Side chains at the interface between a nanobody and a fructose transporter subunit

The target is subunit IIB of a PTS fructose transporter from Eubacteriales, or possibly one domain of it. The binder is a 124-residue nanobody (VHH).

Target sequence: MKKIRILSVCGSGTISSAMISQKLAEALRAEGYEMDAVEVNNGQIQNALAAAKYDCICYASPVHGDFDIPCINAIGLLTGMDEEGVIEAVLEVAKSLQ

Starting nanobody: QVQLVESGGSLVQPGGSLRLSCAASGRTSSIYVMGWFRQAPGKEREFVAAIRLLGGSTNYADSAKGRFTLSRDNTKNTVYLQMNSLKPDDTAVYYCAADKVLNRSSLAEDYDYWGQGTQVTVSS

The predicted pose of the binder on its target:
């Protein structure tokens, strides 16, 4: 099982971050990837990045700054309005790790 | 900062072809999407095509599908827009754009960096 490490970010609380992680985990498993995720709010991002390595950041609230890993706007996954587009972006990161 | 420079815009006859280039320089490791927009006189800037630099997946506006092909040369930090079967309605200034976020986006406001544009004119 191929692995991808994701930092899931939502400013409205941990429930939204968990929902992002759950939807991603289901889609990634269908494509043969296992997801390791940490769920944080916007104020926790820097501490999380300092404590571990991640392959991408998936966010539902605007994230500011330059990061050494890809950022993906995951609002379409949370709202249901563009789940496929968000999943495609995450899978592109996952495939680049091979 | 990232700088984008377009080239290849020209005058062509209907049915003709053009290849546009966009060269990125500067802090290019921070961009993950490059794409093309166009703006005809009196119209808003509209999406044409975008490519994800990580895996190379593309998306096209309906008006471009089947006629335009977007590709990438990673060794030169350059993307190309091959435009075939050109029509007068394709006349516009074509702008290269780059985005720090990996999402596929057809919205101009999602792009962080812009080139100065190259004129394409399709006229009989």
């Amino acid at each position: 099982m191929k692995k991808i490490r994701i930092l899931s970010v939502c400013g409205s609380g941990t429930i939204s971050s968990a929902m992002i992680s759950q939807k991603l985990a289901e889609a990634l498993r269908a494509e043969g990837y296992e997801m390791d995720a940490v769920e944080v709010n916007n104020g926790q991002i820097q501490n999380a990045l300092a404590a571990a390595k991640y392959d991408c950041i998936c966010y539902a609230s605007p994230v500011h700054g330059d990061f050494d890993i890809p950022c993906i706007n995951a609002i379409g996954l949370l709202t249901g309005m563009d789940e496929e587009g968000v999943i495609e972006a995450v899978l592109e990161v996952a495939k680049s790790l091979q | 900062q990232v700088q984008l420079v377009e080239s290849g815009g020209s005058l062509v006859q209907p049915g003709g072809s053009l290849r546009l280039s966009c060269a990125a320089s500067g802090r290019t490791s921070s961009i993950y999407v490059m794409g093309w927009f166009r703006q005809a006189p009196g119209k808003e800037r509209e999406f044409v095509a975008a490519i994800r630099l990580l895996g190379g997946s593309t998306n096209y506006a309906d008006s471009a599908k089947g006629r335009f092909t977007l590709s990438r040369d990673n060794t030169k930090n350059t993307v190309y827009l091959q435009m075939n079967s050109l029509k007068p309605d394709d006349t516009a200034v074509y702008y290269c754009a780059a985005d720090k976020v990996l999402n596929r986006s057809s919205l101009a406001e999602d792009y962080d960096y812009w080139g100065q544009g190259t004129q394409v004119t399709v006229s009989s």

The site on the target has three parts: a loop from Val63 to Pro70 that includes the acidic Asp66 and Asp68; strand residues Tyr59, Cys71, Ile72 and Asn73; and a helical face from Val86 to Ser96 that carries Glu88 and Glu92. Residues are numbered sequentially along each chain, with no antibody numbering scheme.

All structures and outcomes here are model predictions, and none has been checked by experiment. Each mutant is made from, and compared with, the best design so far, called the working design.

Mutant 1. Binding affinity following p.Leu102Glu is predicted to be lower. The binder's Leu102, in CDR3, packs against the target's Ile72 and Ala89, and its backbone hydrogen-bonds to that of Cys71. The glutamate version cannot be placed reliably, plausibly because a charge is costly to bury against nonpolar residues. Leucine stays.

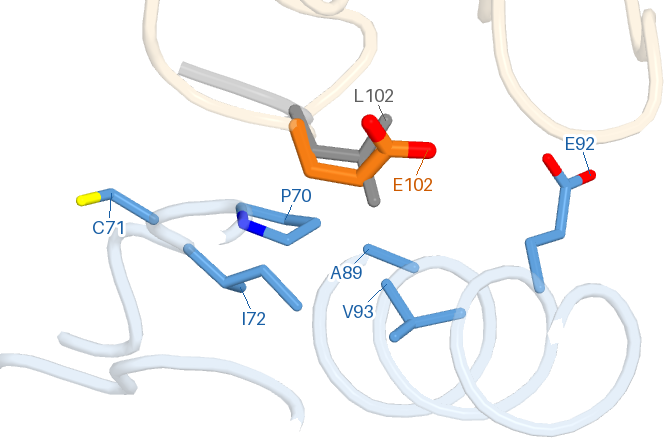
The p.Leu102Glu site near target Cys71, Ile72 and Ala89, with the old side chain gray, the new one orange and target residues blue. Throughout, dashed lines are the polar contacts of just the one model drawn; the text counts only contacts that most of the models share.

Mutant 2. Once p.Ser29Thr is adopted, the binder is expected to bind much as before. Neither serine nor threonine at this CDR1 position keeps a steady contact with the target, so the added methyl group apparently has nothing to act on. The working design is unchanged.

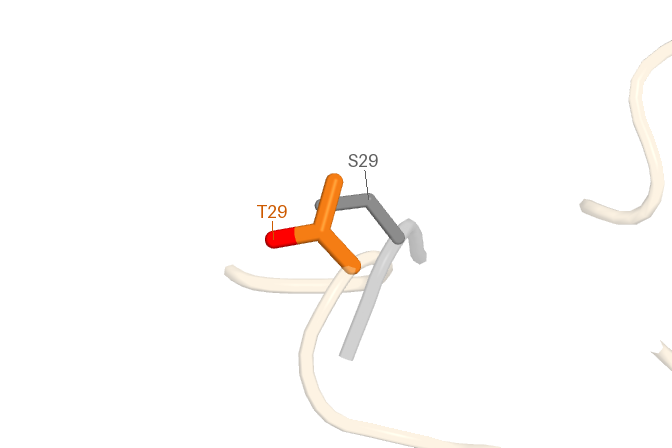
The p.Ser29Thr site, with no target residue close enough to be drawn.

Mutant 3. The p.Arg104Lys form grips the target about as tightly in the model. Lysine at this CDR3 position preserves arginine's salt bridge to target Glu88, so either positive side chain seems to serve. The neighboring binder residue Asn103 loses its packing on Ile72 without evident cost. Arginine is retained.

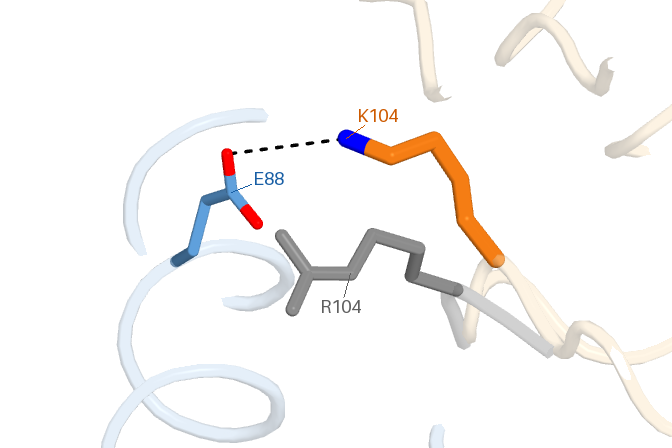
The p.Arg104Lys substitution beside target Glu88.

Mutant 4. Computed affinity following p.Arg27Lys is essentially unchanged. In CDR1, both side chains lie against target Asp66 and form a salt bridge with it. Each offers a long, flexible chain with a positive tip, which probably makes them interchangeable here. Arginine stays.

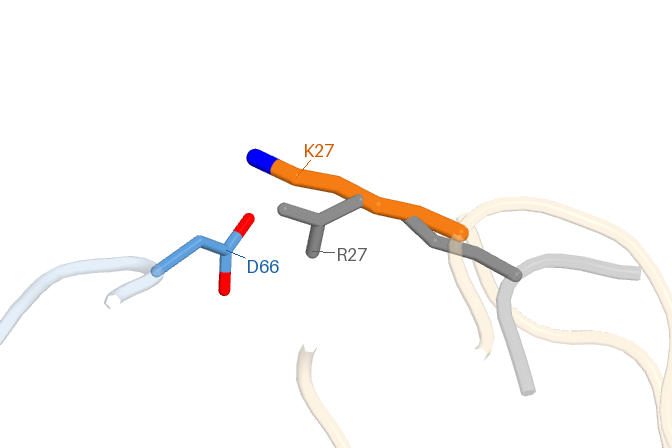
The p.Arg27Lys substitution beside target Asp66.

Mutant 5. With p.Lys100Gln, the binder is predicted to bind about as well as before. The CDR3 lysine forms a salt bridge with target Asp66, whereas glutamine only grazes Gly65, Asp66, Phe67 and Cys71. The binder's Leu54 also loses contact with target Ser96. The salt bridge seems to add little, as is common for ion pairs that compete with water. Lysine is kept.

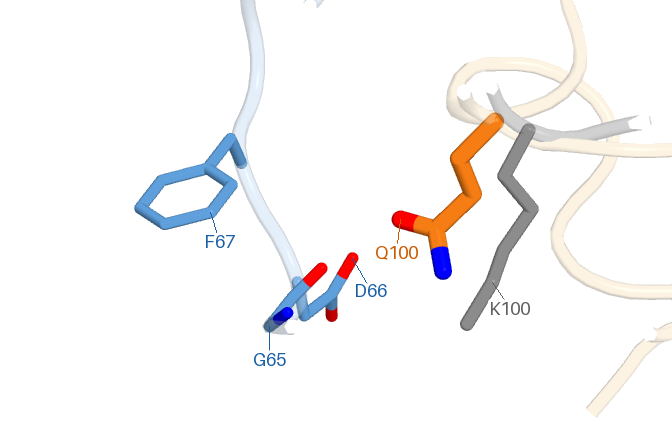
The p.Lys100Gln substitution near target Gly65, Asp66 and Phe67.

Mutant 6. The p.Val101Phe form is predicted to grip the target far less tightly. Valine in CDR3 rests against target Ile72, and with phenylalanine no dependable binding arrangement emerges. Both are hydrophobic, so size is the likely problem: the ring may not fit beside the strand. Valine stays.

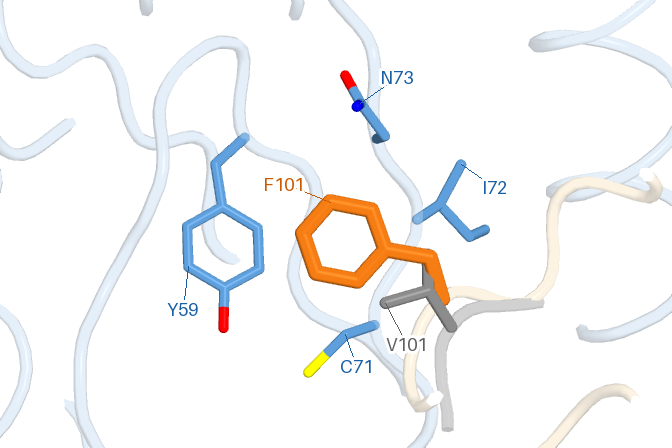
The p.Val101Phe substitution near target Tyr59, Cys71, Ile72 and Asn73.

Mutant 7. Modelled affinity following p.Asn103Asp is lower. The CDR3 asparagine packs on target Ile72 and Asn73 and hydrogen-bonds to the Asn73 backbone. Aspartate has nearly the same shape, yet leaves the binder's position uncertain. Its side chain is charged and cannot donate a hydrogen bond, and either change could explain the result. It is not adopted.

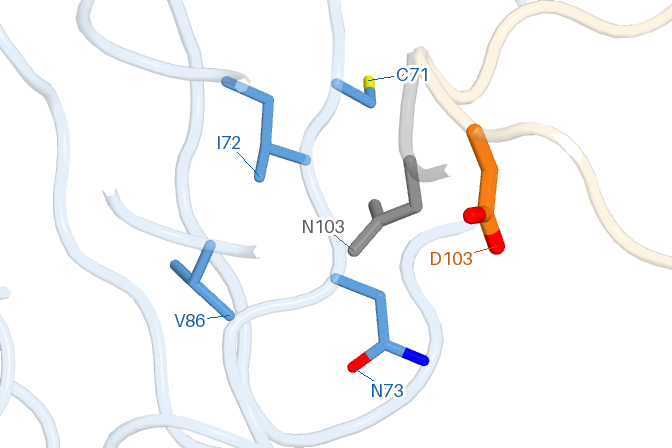
The p.Asn103Asp substitution near target Ile72, Asn73 and Val86.

Mutant 8. Once p.Asn103Arg is introduced, the binder is expected to bind far more loosely. Asparagine's fit against target Ile72 and Asn73 gives way to a complex that cannot be modelled with confidence. Arginine can donate hydrogen bonds, but it is much longer and charged. Since both charges fare poorly, the position appears to prefer a compact, neutral group. Asparagine remains.

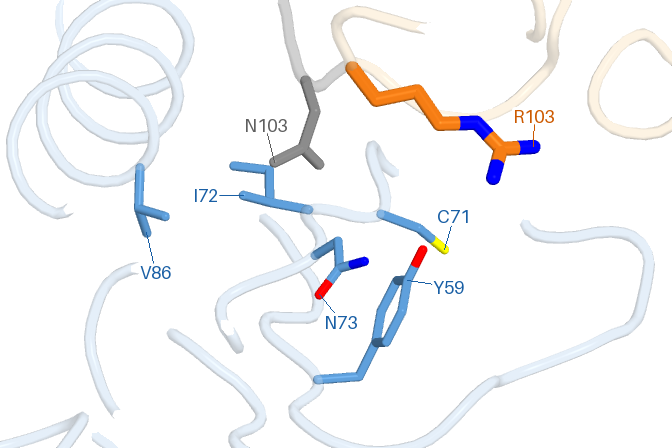
The p.Asn103Arg substitution near target Tyr59, Ile72, Asn73 and Val86.

Mutant 9. The p.Ser57Glu form grips the target far more tightly in the prediction. The CDR2 serine hydrogen-bonds to target Glu92, while glutamate puts a negative charge near both Glu88 and Glu92, which should be repulsive. The local contacts therefore do not explain the gain.

Elsewhere, the binder's Lys100 gains a hydrogen bond to the backbone of target Val63 and packs on Gly65 and Phe67. Arg27 loses its salt bridge to target Asp66, Arg52 its packing on Ala89, and Gly56 its backbone hydrogen bond to Glu92. The nanobody may be settling into a better overall position. This mutant becomes the working design.

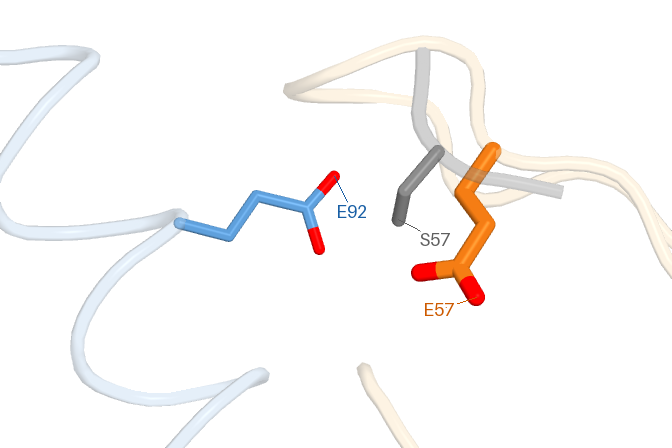
The p.Ser57Glu substitution beside target Glu92.

Mutant 10. Predicted affinity following p.Arg52Ile is much lower. The CDR2 arginine packs against target Glu92 and forms a salt bridge with it, and the isoleucine version finds no convincing placement. A branched hydrocarbon cannot pair with a carboxylate, so the lost charge is a likely cause. Arginine stays.

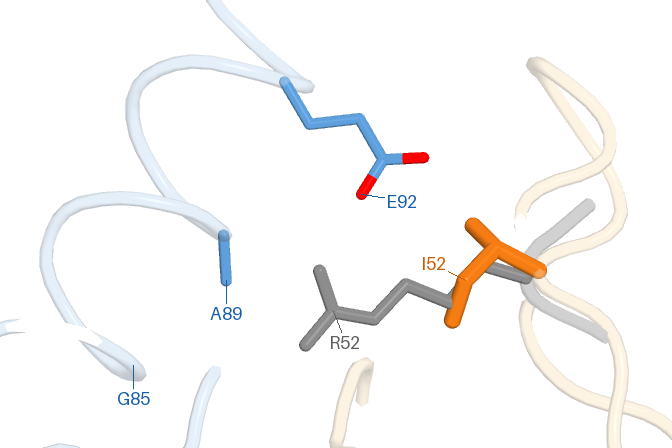
The p.Arg52Ile variant laid onto the earlier design's pose, near target Ala89 and Glu92.

Mutant 11. With p.Tyr32Ile, the binder is expected to bind much more loosely. In the working design, this CDR1 tyrosine hydrogen-bonds to the backbone of target Asp68 and packs on Ile69 and Pro70. No reliable complex is obtained with isoleucine, which is nonpolar but lacks both the flat ring and the hydroxyl. Tyrosine is kept.

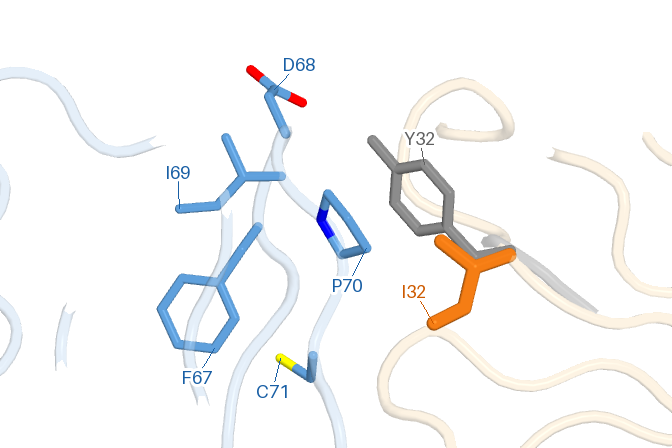
The p.Tyr32Ile variant superimposed on the earlier design's pose, near target Asp68, Ile69 and Pro70.

Mutant 12. The p.Tyr32Gln form has a far weaker predicted grip, and its placement is also uncertain. Glutamine could in principle hydrogen-bond to the backbone of target Asp68, but it offers no ring to lay against Ile69 and Pro70. Polarity alone seems insufficient, and tyrosine remains.

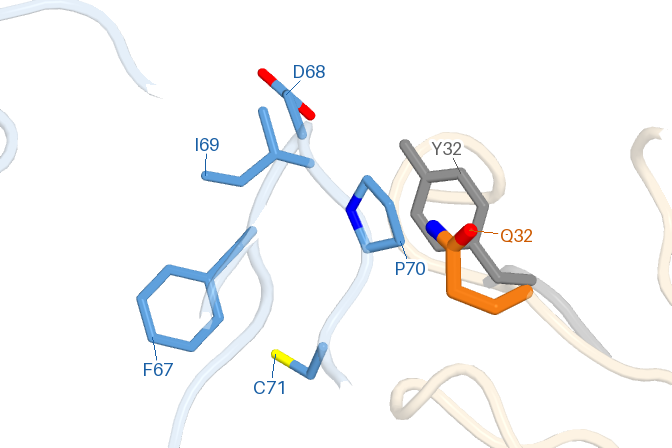
The p.Tyr32Gln variant laid onto the earlier design's pose, near target Asp68, Ile69 and Pro70.

Mutant 13. Computed affinity following p.Ser29Thr, now on the Glu57 background, is higher. Here the binder's Ser29 hydrogen-bonds to target Asp68, and threonine keeps that bond, while the binder's Leu102 loses its packing on Ile72. No new contact accounts for the gain, though threonine's branching may steady the hydroxyl. The same substitution is neutral in mutant 2, where the position lacks a partner, so its value seems to depend on context. Thr29 joins Glu57 in the working design.

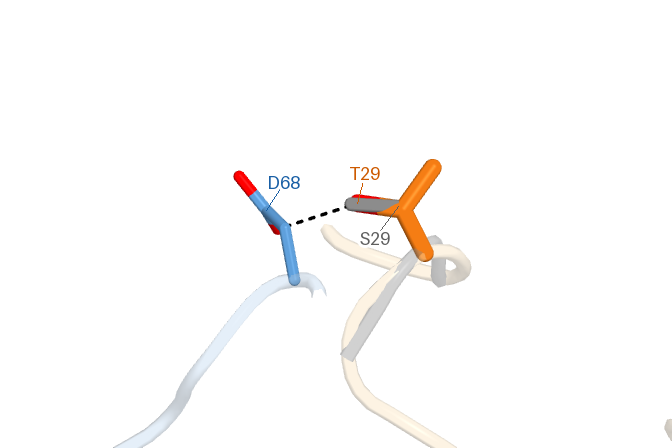
The p.Ser29Thr substitution beside target Asp68.

Mutant 14. Once p.Tyr32Leu is made, the binder is predicted to bind far more loosely. Tyrosine's contacts with target Asp68, Ile69 and Pro70 are replaced by no well-defined arrangement. Leucine fares like isoleucine and glutamine, suggesting that the loop calls for ring packing and hydrogen bonding together. Tyrosine stays.

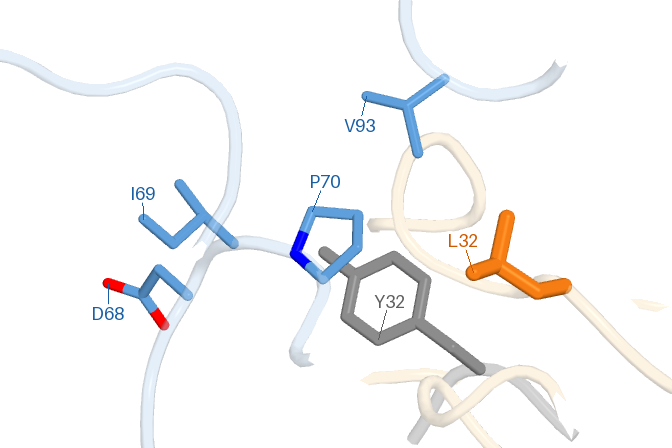
The p.Tyr32Leu substitution near target Asp68, Ile69, Pro70 and Val93.

Mutant 15. The p.Leu102Val form grips the target less tightly in the model. Both residues make the backbone hydrogen bond with target Cys71. Leucine, however, now packs on Ala89 and Glu92 in the helix, whereas the shorter valine packs on Ile72 in the strand. Together with the glutamate result, this suggests a need for both nonpolar character and reach. Leucine is retained.

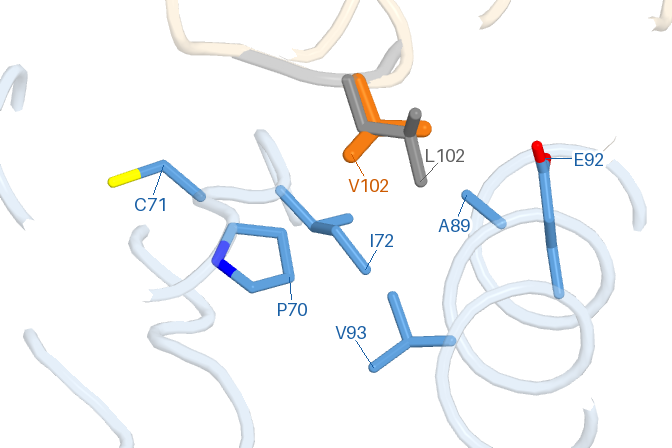
The p.Leu102Val substitution among target Cys71, Ile72, Ala89 and Glu92.

Mutant 16. Predicted affinity following p.Tyr113Leu is far lower. This CDR3 tyrosine hydrogen-bonds to target Asp66, a bond that leucine's side chain cannot make, and the mutant cannot be positioned with confidence. The ring may also support the shape of CDR3, but this substitution cannot separate the two roles. It is set aside.

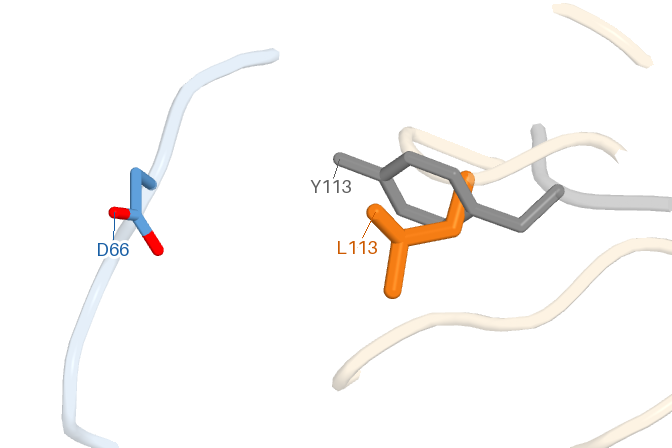
The p.Tyr113Leu substitution beside target Asp66.

Mutant 17. With p.Arg52Thr, the binder is expected to bind much more loosely. Threonine still packs on target Glu92, but a hydrogen bond replaces the salt bridge. The binder's Arg27 and Arg104 regain salt bridges to Asp66 and Glu88, respectively, and Leu102 returns to Ile72. Meanwhile, its Thr29 and Tyr32 lose their hydrogen bonds to Asp68, and Ser30 leaves Asp66. As with isoleucine, removing the long, positive side chain seems to unsettle the wider interface. Arginine stays.

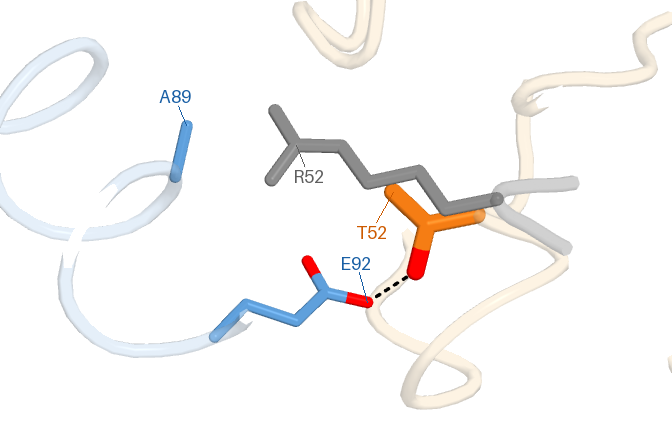
The p.Arg52Thr substitution near target Ala89 and Glu92.

Mutant 18. The p.Asn103Leu form is computed to grip far less tightly. Asparagine packs on target Ile72 and Asn73 and bonds to the Asn73 backbone, while leucine yields no trustworthy placement. Leucine is neutral and only somewhat larger, so alongside aspartate and arginine it points to the amide itself as the useful feature. Asparagine is kept.

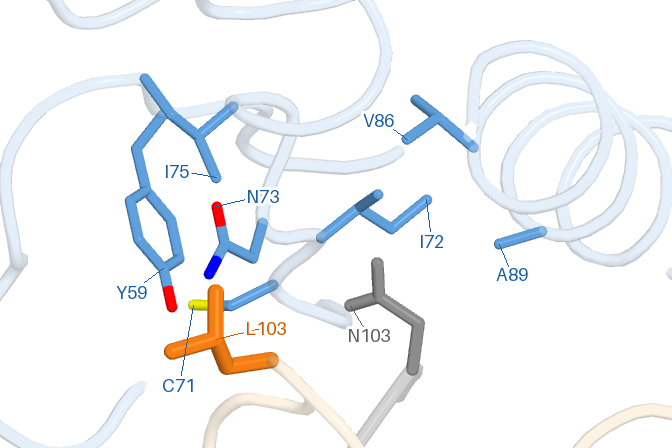
The p.Asn103Leu variant laid onto the earlier design's pose, near target Ile72, Asn73 and Val86.

The best design overall is mutant 13, which carries p.Ser29Thr + p.Ser57Glu. It is predicted to bind far better than the starting nanobody, and its interface is modelled with confidence.

Final nanobody: QVQLVESGGSLVQPGGSLRLSCAASGRTTSIYVMGWFRQAPGKEREFVAAIRLLGGETNYADSAKGRFTLSRDNTKNTVYLQMNSLKPDDTAVYYCAADKVLNRSSLAEDYDYWGQGTQVTVSS

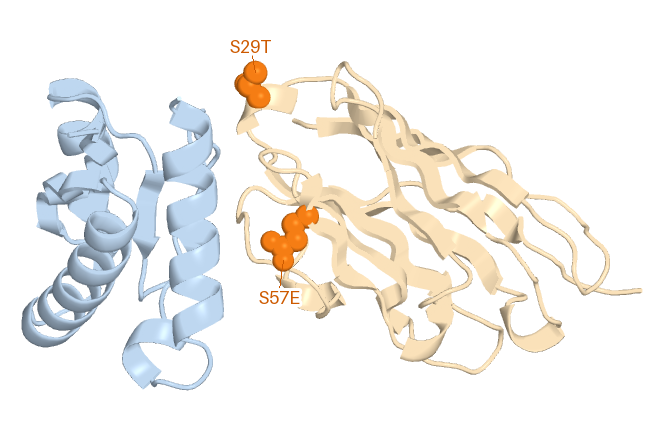
The whole final complex, with the target pale blue, the binder pale orange and the side chains of p.Ser29Thr + p.Ser57Glu as orange spheres.

Along the target's strand, the predictions favor a closely fitted CDR3. That means a small hydrophobic residue at binder position 101, a leucine at 102 that reaches the helix while its backbone pairs with Cys71, and an asparagine at 103 bonded to the Asn73 backbone. Avoid a bulky ring at 101, a shorter or acidic residue at 102, and charged or purely nonpolar replacements at 103.

At the target's acidic loop, the predictions favor the binder's Tyr32, bonded to the Asp68 backbone and packed on Ile69 and Pro70, and Tyr113, bonded to Asp66. Every nonaromatic replacement tried at these positions is costly. Threonine at 29 is preferred once it can reach Asp68.

At the helix, the predictions favor the binder's Arg52 paired with Glu92, and disfavor shorter, neutral residues there. They also favor glutamate over serine at 57, despite the nearby like charges, so that choice should be rechecked in any other design. Binder positions 27, 100 and 104 look more forgiving, although each is varied only once and only in the starting design.